Ranked variants of a minibinder against 6-carboxy-5,6,7,8-tetrahydropterin synthase

The target is 6-carboxy-5,6,7,8-tetrahydropterin synthase from Maricaulaceae.

Target sequence: MMLISAQVNIEAAHFTPFGADDDARRQIHGHSYLVRAWVAAEPGVEDLDRLRDDLTTVAQPLDHALLNEVEGLAGPSMEAIADFVAQRLAPLWPGLRKVSVARPTLGYEVIRELV

Starting minibinder, 94 residues: PIPELQRLINEARIEKDPDTAIGKLAGFFERAGDRRSAQIARAIQEGYRQGASPEALAAALDALSDRNLGEPHEEVRTLTQVLINQVKKVVLAQ

The predicted pose of the binder on its target:
């Protein structure tokens, strides 16, 4: 069994939901995120291109977005991004094993394992 | 430029007039000293005034966003791309 993977960069922003201070809604912060997916498969150039394209498509609503306003995203967090992508990619790729979301500038990474 | 980008994004979220939204975007690039991006934004604004389709304006805004990928400062780049996308939403809501 072999894992194949692809990745996509997204550029997005968010603000903290209600806090003690209304100014929190005015402090929009922007981050680059690296989204990766791993699928159990026999690899091929055709399969790798399709995985990258599917990952790009499912992540597209997050790119250039204010994450707080994205339909179907539970919140503006790396964990929510990983869940969002996994939920949409899994039907297209039954062998999906994990999805990660990283912020490379901070070295942070969240990994959602499926199987 | 980050406080200005934060303010402009919030303004674009409630803006309904494409001319105003595109004009503020162009103004940002002018104040930032990015003459080429400013020229592109003003051309998009003029296209709107001359009746260009929402789809043509959106495509031109996408090209402007692609140009911004060269900005080395992560937060300036990401906020600028979000601002352009908010302006695109104003244009497409027509």
């Amino acid at each position: 069994m072999m894992l194949i993977s692809a990745q996509v960069n997204i550029e997005a922003a968010h603000f903290t939901p209600f806090g003690a201070d209304d100014d929190a809604r005015r402090q929009i912060h922007g981050h680059s995120y690296l989204v990766r997916a791993w699928v159990a498969a026999e690899p091929g150039v055709e399969d790798l291109d399709r995985l990258r394209d599917d990952l790009t498509t499912v992540a597209q609503p997050l790119d250039h977005a204010l994450l707080n306003e994205v339909e179907g995203l539970a919140g503006p967090s790396m964990e929510a991004i990983a869940d969002f992508v996994a939920q949409r990619l899994a039907p297209l790729w039954p062998g999906l094993r994990k999805v990660s979301v990283a912020r490379p500038t901070l070295g942070y990474e969240v990994i959602r394992e499926l199987v | 430029p980050i406080p200005e980008l934060q303010r402009l994004i919030n303004e674009a979220r409630i803006e309904k007039d494409p001319d105003t939204a595109i004009g503020k975007l162009a103004g940002f690039f002018e104040r930032a000293g990015d003459r080429r991006s400013a020229q592109i934004a003003r051309a998009i604004q003029e296209g709107y005034r001359q009746g260009a389709s929402p789809e043509a304006l959106a495509a031109a805004l996408d090209a402007l966003s692609d140009r911004n990928l060269g900005e080395p400062h992560e937060e300036v780049r990401t906020l600028t791309q979000v601002l352009i996308n908010q302006v695109k939403k104003v244009v497409l809501a027509q």

All structures and effects on binding described here are computational predictions, not laboratory measurements.

Variant 1. The starting design, the first lead, receives R13E, E75D and R77Q. Its Arg13 lies against target Phe15 and Leu66 and pairs with Glu69, its Glu75 hydrogen-bonds to target His29 and the Gly30 backbone, and its Arg77 engages target Glu11 and Ser32. Together, the replacements are expected to lower affinity sharply. No reliable complex emerges. Removing two salt bridges to acidic target residues is a plausible cause, although no replacement can be singled out.

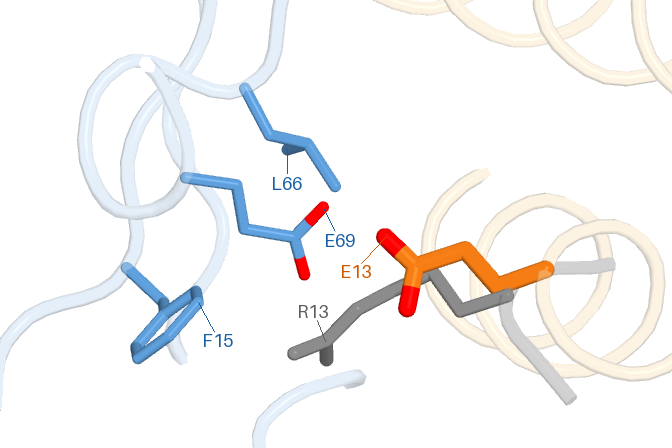
Binder replacement R13E with target Phe15, Leu66 and Glu69; close-ups show the old side chain in gray, the new one in orange and target residues in blue. Throughout, dashed lines are the polar contacts of just the one model drawn; the description keeps to bonds found in a majority of the models.

Variant 2. E75T alone replaces the binder glutamate that hydrogen-bonds to target His29 and Gly30. With this replacement, predicted binding goes down. The binder cannot be placed with confidence, so the cause is uncertain, but the β-branched threonine may sit poorly in helix 5.

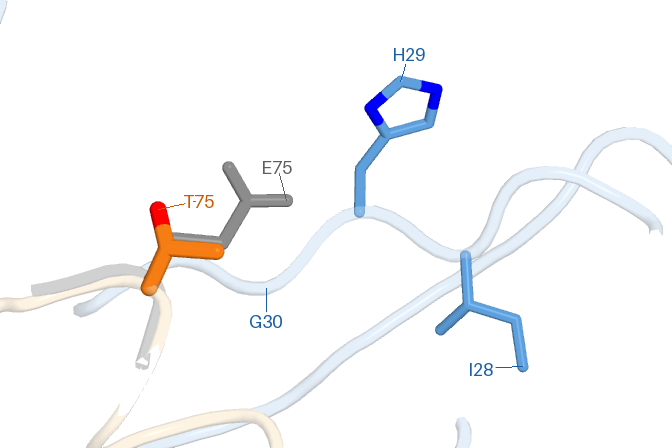
Binder replacement E75T with target Ile28, His29 and Gly30.

Variant 3. R13K changes the cationic group in binder helix 1 that meets target Phe15, Leu66 and Glu69. With lysine swapped in, the design ends up a weaker predicted binder. Lys13 keeps the Glu69 salt bridge and the Leu66 contact but leaves Phe15. Charge alone seems insufficient, and the longer reach and flat guanidinium of arginine may fit better.

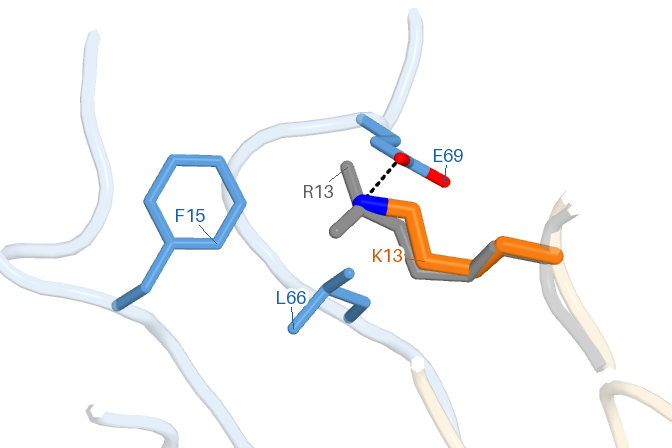
Binder replacement R13K with target Phe15, Leu66 and Glu69.

Variant 4. I9E is built from the current lead, whose Ile9 rests against target Ile28. It is predicted to be much the weaker binder. No dependable bound arrangement is found. A carboxylate beside this nonpolar side chain would probably lose hydration with nothing in return.

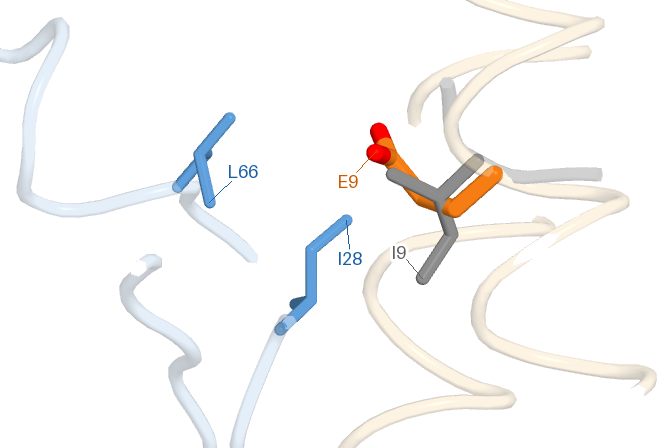
Binder replacement I9E with target Ile28 and Leu66.

Variant 5. L79A shortens a binder leucine that lies across target Ile28, His29 and Gly30. The result is a large loss of predicted affinity. The bound geometry becomes uncertain, perhaps because a methyl group cannot fill the space that leucine occupies.

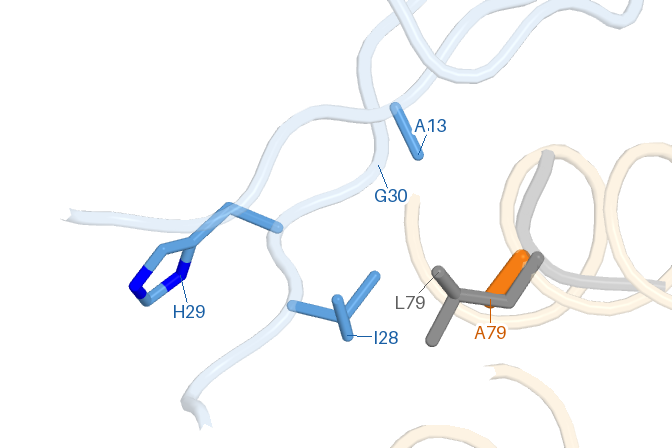
Binder replacement L79A with target Ala13, Ile28, His29 and Gly30.

Variant 6. T78A replaces a threonine in binder helix 5 that touches target Glu11, Gly30 and His31 and hydrogen-bonds to the backbone of the latter two. The variant is predicted to bind far more strongly than the current lead and takes its place. Ala78 still contacts Gly30 and His31, without those hydrogen bonds. Binder Glu74 gains contact with target His31, while binder Arg13 loses target Phe15. The smaller side chain may let the helix settle against the target strand, outweighing the lost bonds.

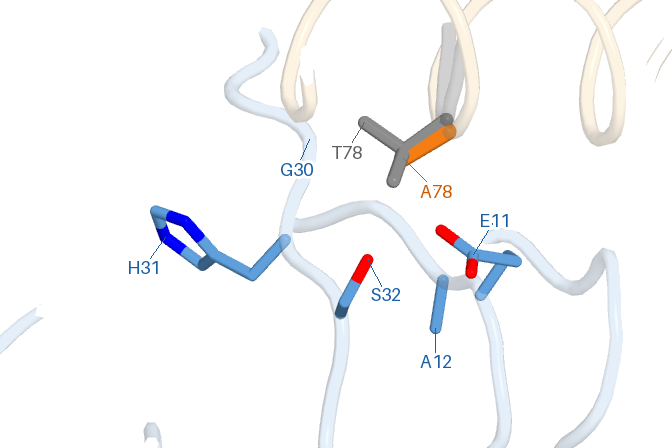
Binder replacement T78A with target Glu11, Ala12, Gly30, His31 and Ser32.

Variant 7. R13Y replaces the binder arginine that now touches target Leu66 and pairs with Glu69. It is expected to lower affinity greatly. Tyr13 contacts both residues but forms no salt bridge, and binder Leu79 gains contact with target His29. Loss of the ion pair and an awkward fit of the rigid ring could both contribute.

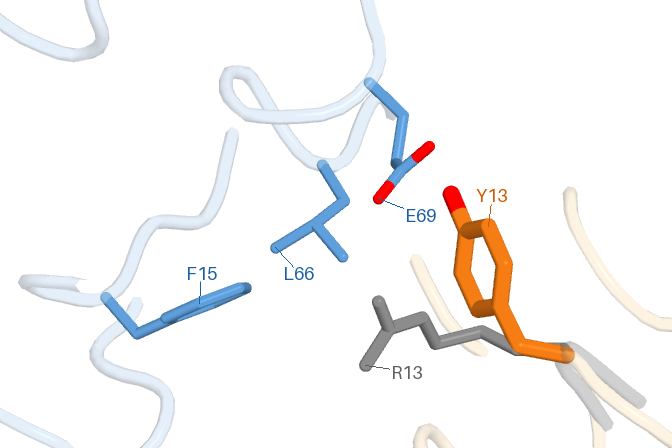
Binder replacement R13Y with target Phe15, Leu66 and Glu69.

Variant 8. Q6Y, R77K and Q86W are combined. Binder Gln6 touches target Ile28 and hydrogen-bonds to its backbone, binder Arg77 pairs with target Glu11 and hydrogen-bonds to Ser32, and binder Gln86 only grazes target Leu66 and Glu69. When all three are replaced, predicted binding falls steeply. Without a trustworthy complex, the added aromatic bulk cannot be separated from the loss of arginine as a cause.

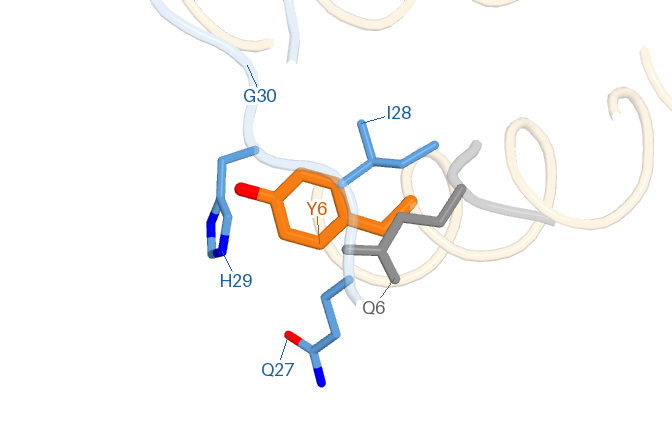
Binder replacement Q6Y with target Gln27, Ile28, His29 and Gly30.

Variant 9. Q6A, N10L and S65V replace the binder glutamine bonded to target Ile28 and two marginal binder residues, Asn10 near Ile28 and Ser65 near target His64. With these swapped in, the design ends up a weaker predicted binder. On the target, binder Ala6 meets Arg25 and Ile28, binder Leu10 meets Ala24 and Ile28, and binder Val65 meets His64. However, the binder loses its backbone bond at position 6, its Ile9 contact with Ile28 and its Glu75 bond to target His29, while its Arg7 approaches the like-charged target Arg25. These costs may exceed the value of the new packing.

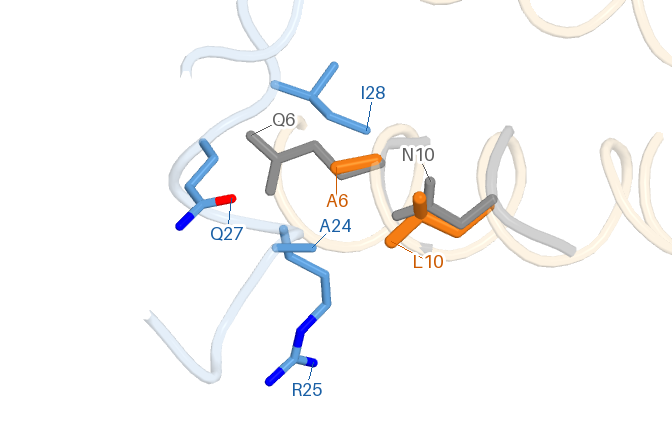
Binder replacements Q6A and N10L with target Ala24, Arg25, Gln27 and Ile28.

Variant 10. Q81I is built from the current lead, whose Gln81 lies against target Glu11 and His64. It is the stronger predicted binder and is carried forward with T78A. Ile81 keeps both partners, and binder Leu69 now reaches target Glu11. Since glutamine makes no hydrogen bond to the target here, a compact nonpolar side chain may provide similar packing at a lower desolvation cost.

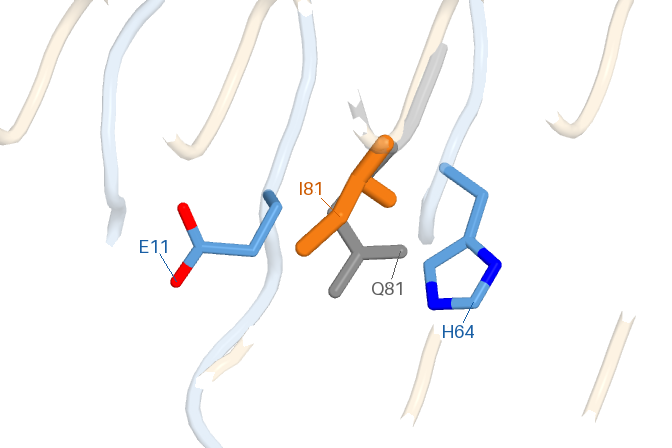
Binder replacement Q81I with target Glu11 and His64.

Variant 11. R13E, L69I and L79I alter the binder residues that contact, respectively, target Leu66 and Glu69, target Glu11, and target Ile28 through Gly30. The result is a loss of predicted affinity. In the binder, Glu13 sits near the like-charged Glu69, Ile69 makes no lasting contact, and Ile79 keeps the leucine's partners. Binder Ile9 leaves target Ile28, while binder Gln6 gains target Phe15, Gln27 and a bond to the Arg26 backbone. Charge repulsion probably contributes, though it is not isolated.

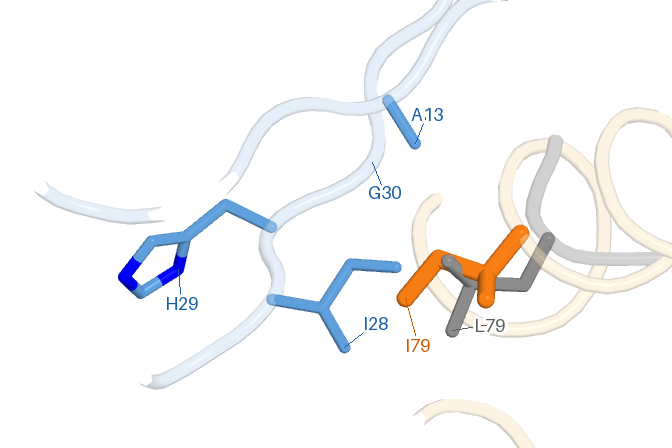
Binder replacement L79I with target Ala13, Ile28, His29 and Gly30.

Variant 12. R13K, S65N and E74N are made together. Binder Arg13 engages target Leu66 and Glu69, and binder Ser65 skims target His64. Binder Glu74 touches target His31, hydrogen-bonds to Thr105 and the Ser32 backbone, and pairs with Arg103. The variant is computed to bind far less strongly than the current lead. No credible placement is obtained. R13K is already unfavorable in variant 3, and the shorter, neutral Asn74 may add to the damage.

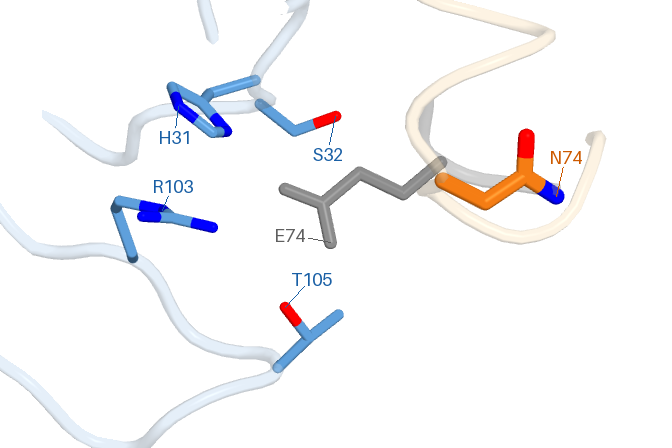
Binder replacement E74N with target His31, Ser32, Arg103 and Thr105.

Variant 13. P18A, R67H and I81V are combined. Binder Pro18 (helix 2) and Arg67 (helix 4) have no persistent target contacts, whereas binder Ile81 touches target Glu11 and His64. The replacements are expected to raise affinity, and all three join the current lead. Val81 retains both partners, Ala18 and His67 stay off the interface, and binder Leu69 loses target Glu11. The contacts do not explain the gain or identify its source.

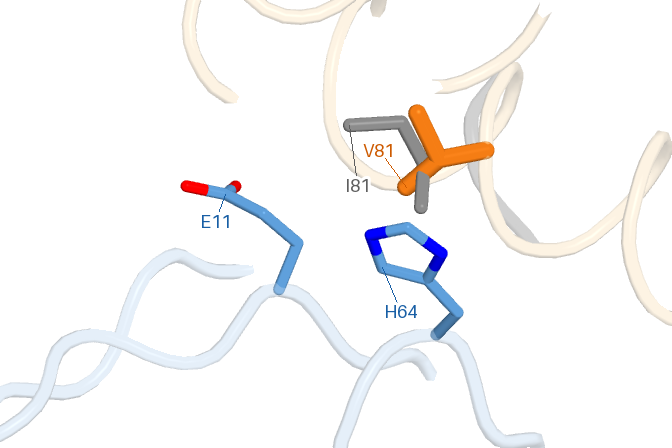
Binder replacement I81V with target Glu11 and His64.

Variant 14. Q6Y, now alone, replaces the binder glutamine that touches target Ile28 and bonds to its backbone. With this replacement, modelled binding goes down. Tyr6 lies against target Gln27 and Ile28 and trades the backbone bond for one to Gln27. The ring may be too bulky to sit comfortably beside this loop.

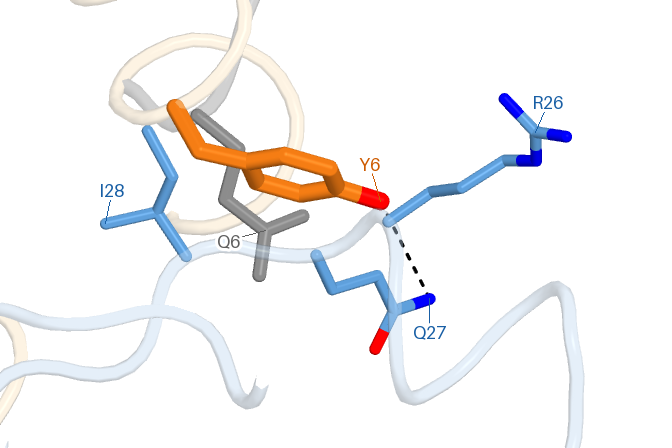
Binder replacement Q6Y with target Arg26, Gln27 and Ile28.

Variant 15. E75S shortens the binder residue that hydrogen-bonds to target His29 and Gly30. With serine swapped in, the design is predicted to bind about like the current lead, which is retained. Ser75 merely brushes Gly30, so the glutamate's bonds appear dispensable here. The contrast with E75T could reflect threonine's branching or the different lead in which it is tested.

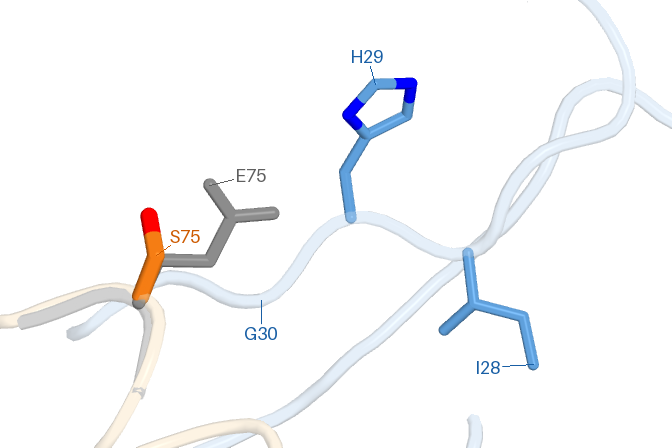
Binder replacement E75S with target Ile28, His29 and Gly30.

Variant 16. N68S is built from the current lead, whose Asn68 in helix 4 has no stable target contact. It is predicted to be neither appreciably stronger nor weaker and is not kept. Binder Leu69 regains target Glu11, but Ser68 itself stays out of contact, which probably explains the tolerance.

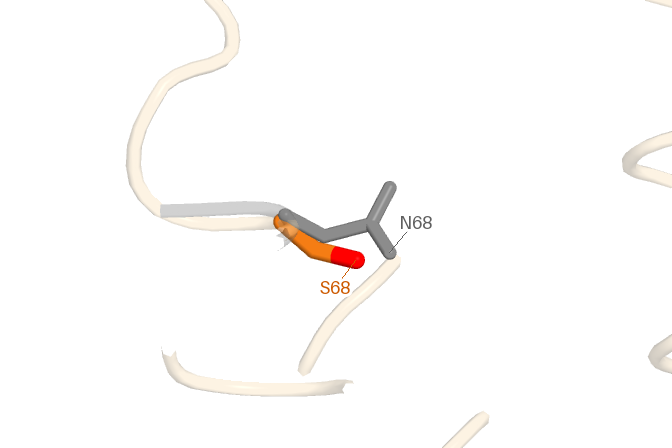
Binder replacement N68S, with no target residue near enough to be drawn.

Variant 17. Q6T, R13H and E74Q are combined. Binder Gln6 engages target Ile28; binder Arg13 engages target Phe15, Leu66 and Glu69; and binder Glu74 engages target His31, Ser32 and Thr105. The result is a large loss of predicted affinity. Thr6 touches Ile28 without the backbone bond, His13 touches only Glu69 without a salt bridge, and Gln74 keeps His31 and Ser32 but loses Thr105. Binder Glu75 also loses its bond to target His29. The loss fits the sensitivity of position 13, although the other replacements may contribute.

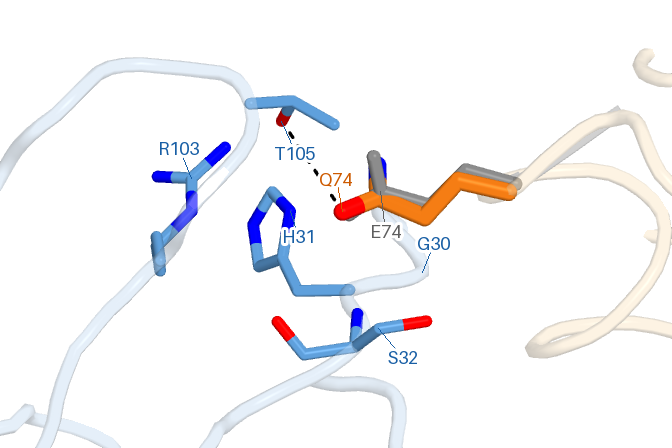
Binder replacement E74Q with target Gly30, His31, Ser32, Arg103 and Thr105.

Variant 18. Q6T alone replaces the binder glutamine bonded to the target Ile28 backbone. The variant is predicted to bind about as strongly as the current lead, which stays unchanged. Thr6 keeps the Ile28 contact without the hydrogen bond, suggesting that this bond matters little. The loss in variant 17 therefore probably stems from R13H, E74Q or both.

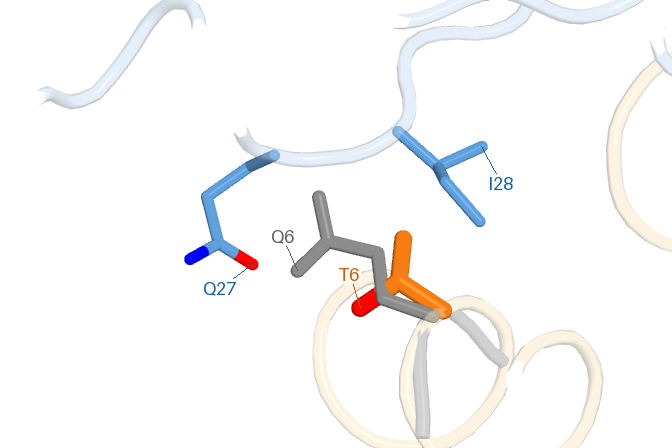
Binder replacement Q6T with target Gln27 and Ile28.

The best design overall is variant 13, which differs from the start by P18A, R67H, T78A and Q81V. Its predicted binding is far better than that of the starting design, and its interface is modelled with confidence.

Final sequence: PIPELQRLINEARIEKDADTAIGKLAGFFERAGDRRSAQIARAIQEGYRQGASPEALAAALDALSDHNLGEPHEEVRALTVVLINQVKKVVLAQ

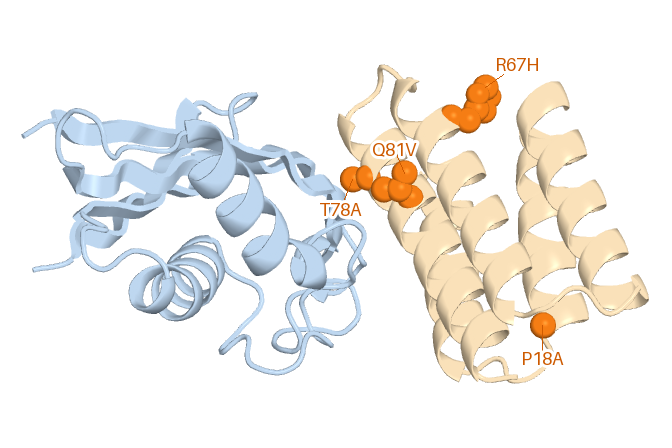
The whole final complex, with the target in pale blue, the binder in pale orange and side chains that differ from the start as orange spheres.

The predictions favor a binder whose helix 5 fits closely against the target strands at Glu11 to Ala13 and His29 to Ser32. Binder position 78 does much better with a small alanine than with threonine, whereas position 79 appears to need the bulk of leucine. Position 81 suits a nonpolar isoleucine or valine against target Glu11 and His64. The best design also keeps its Glu74 bonded to target Ser32 and Thr105 and its Arg77 paired with target Glu11, though both are only replaced in combinations. Binder Val82 and Asn85 contact the target loop around His64 and are never varied.

In binder helix 1, the predictions favor nonpolar Ile9 against target Ile28 and arginine at position 13, where it can both cover target Leu66 and pair with Glu69. The binder tolerates threonine at position 6 and serine at 68 or 75, so not every modelled hydrogen bond needs preserving. The predictions argue against tyrosine at 6, glutamate at 9, lysine or tyrosine at 13, threonine at 75 and alanine at 79, and more tentatively against placing like charges beside target Glu69 or Arg25.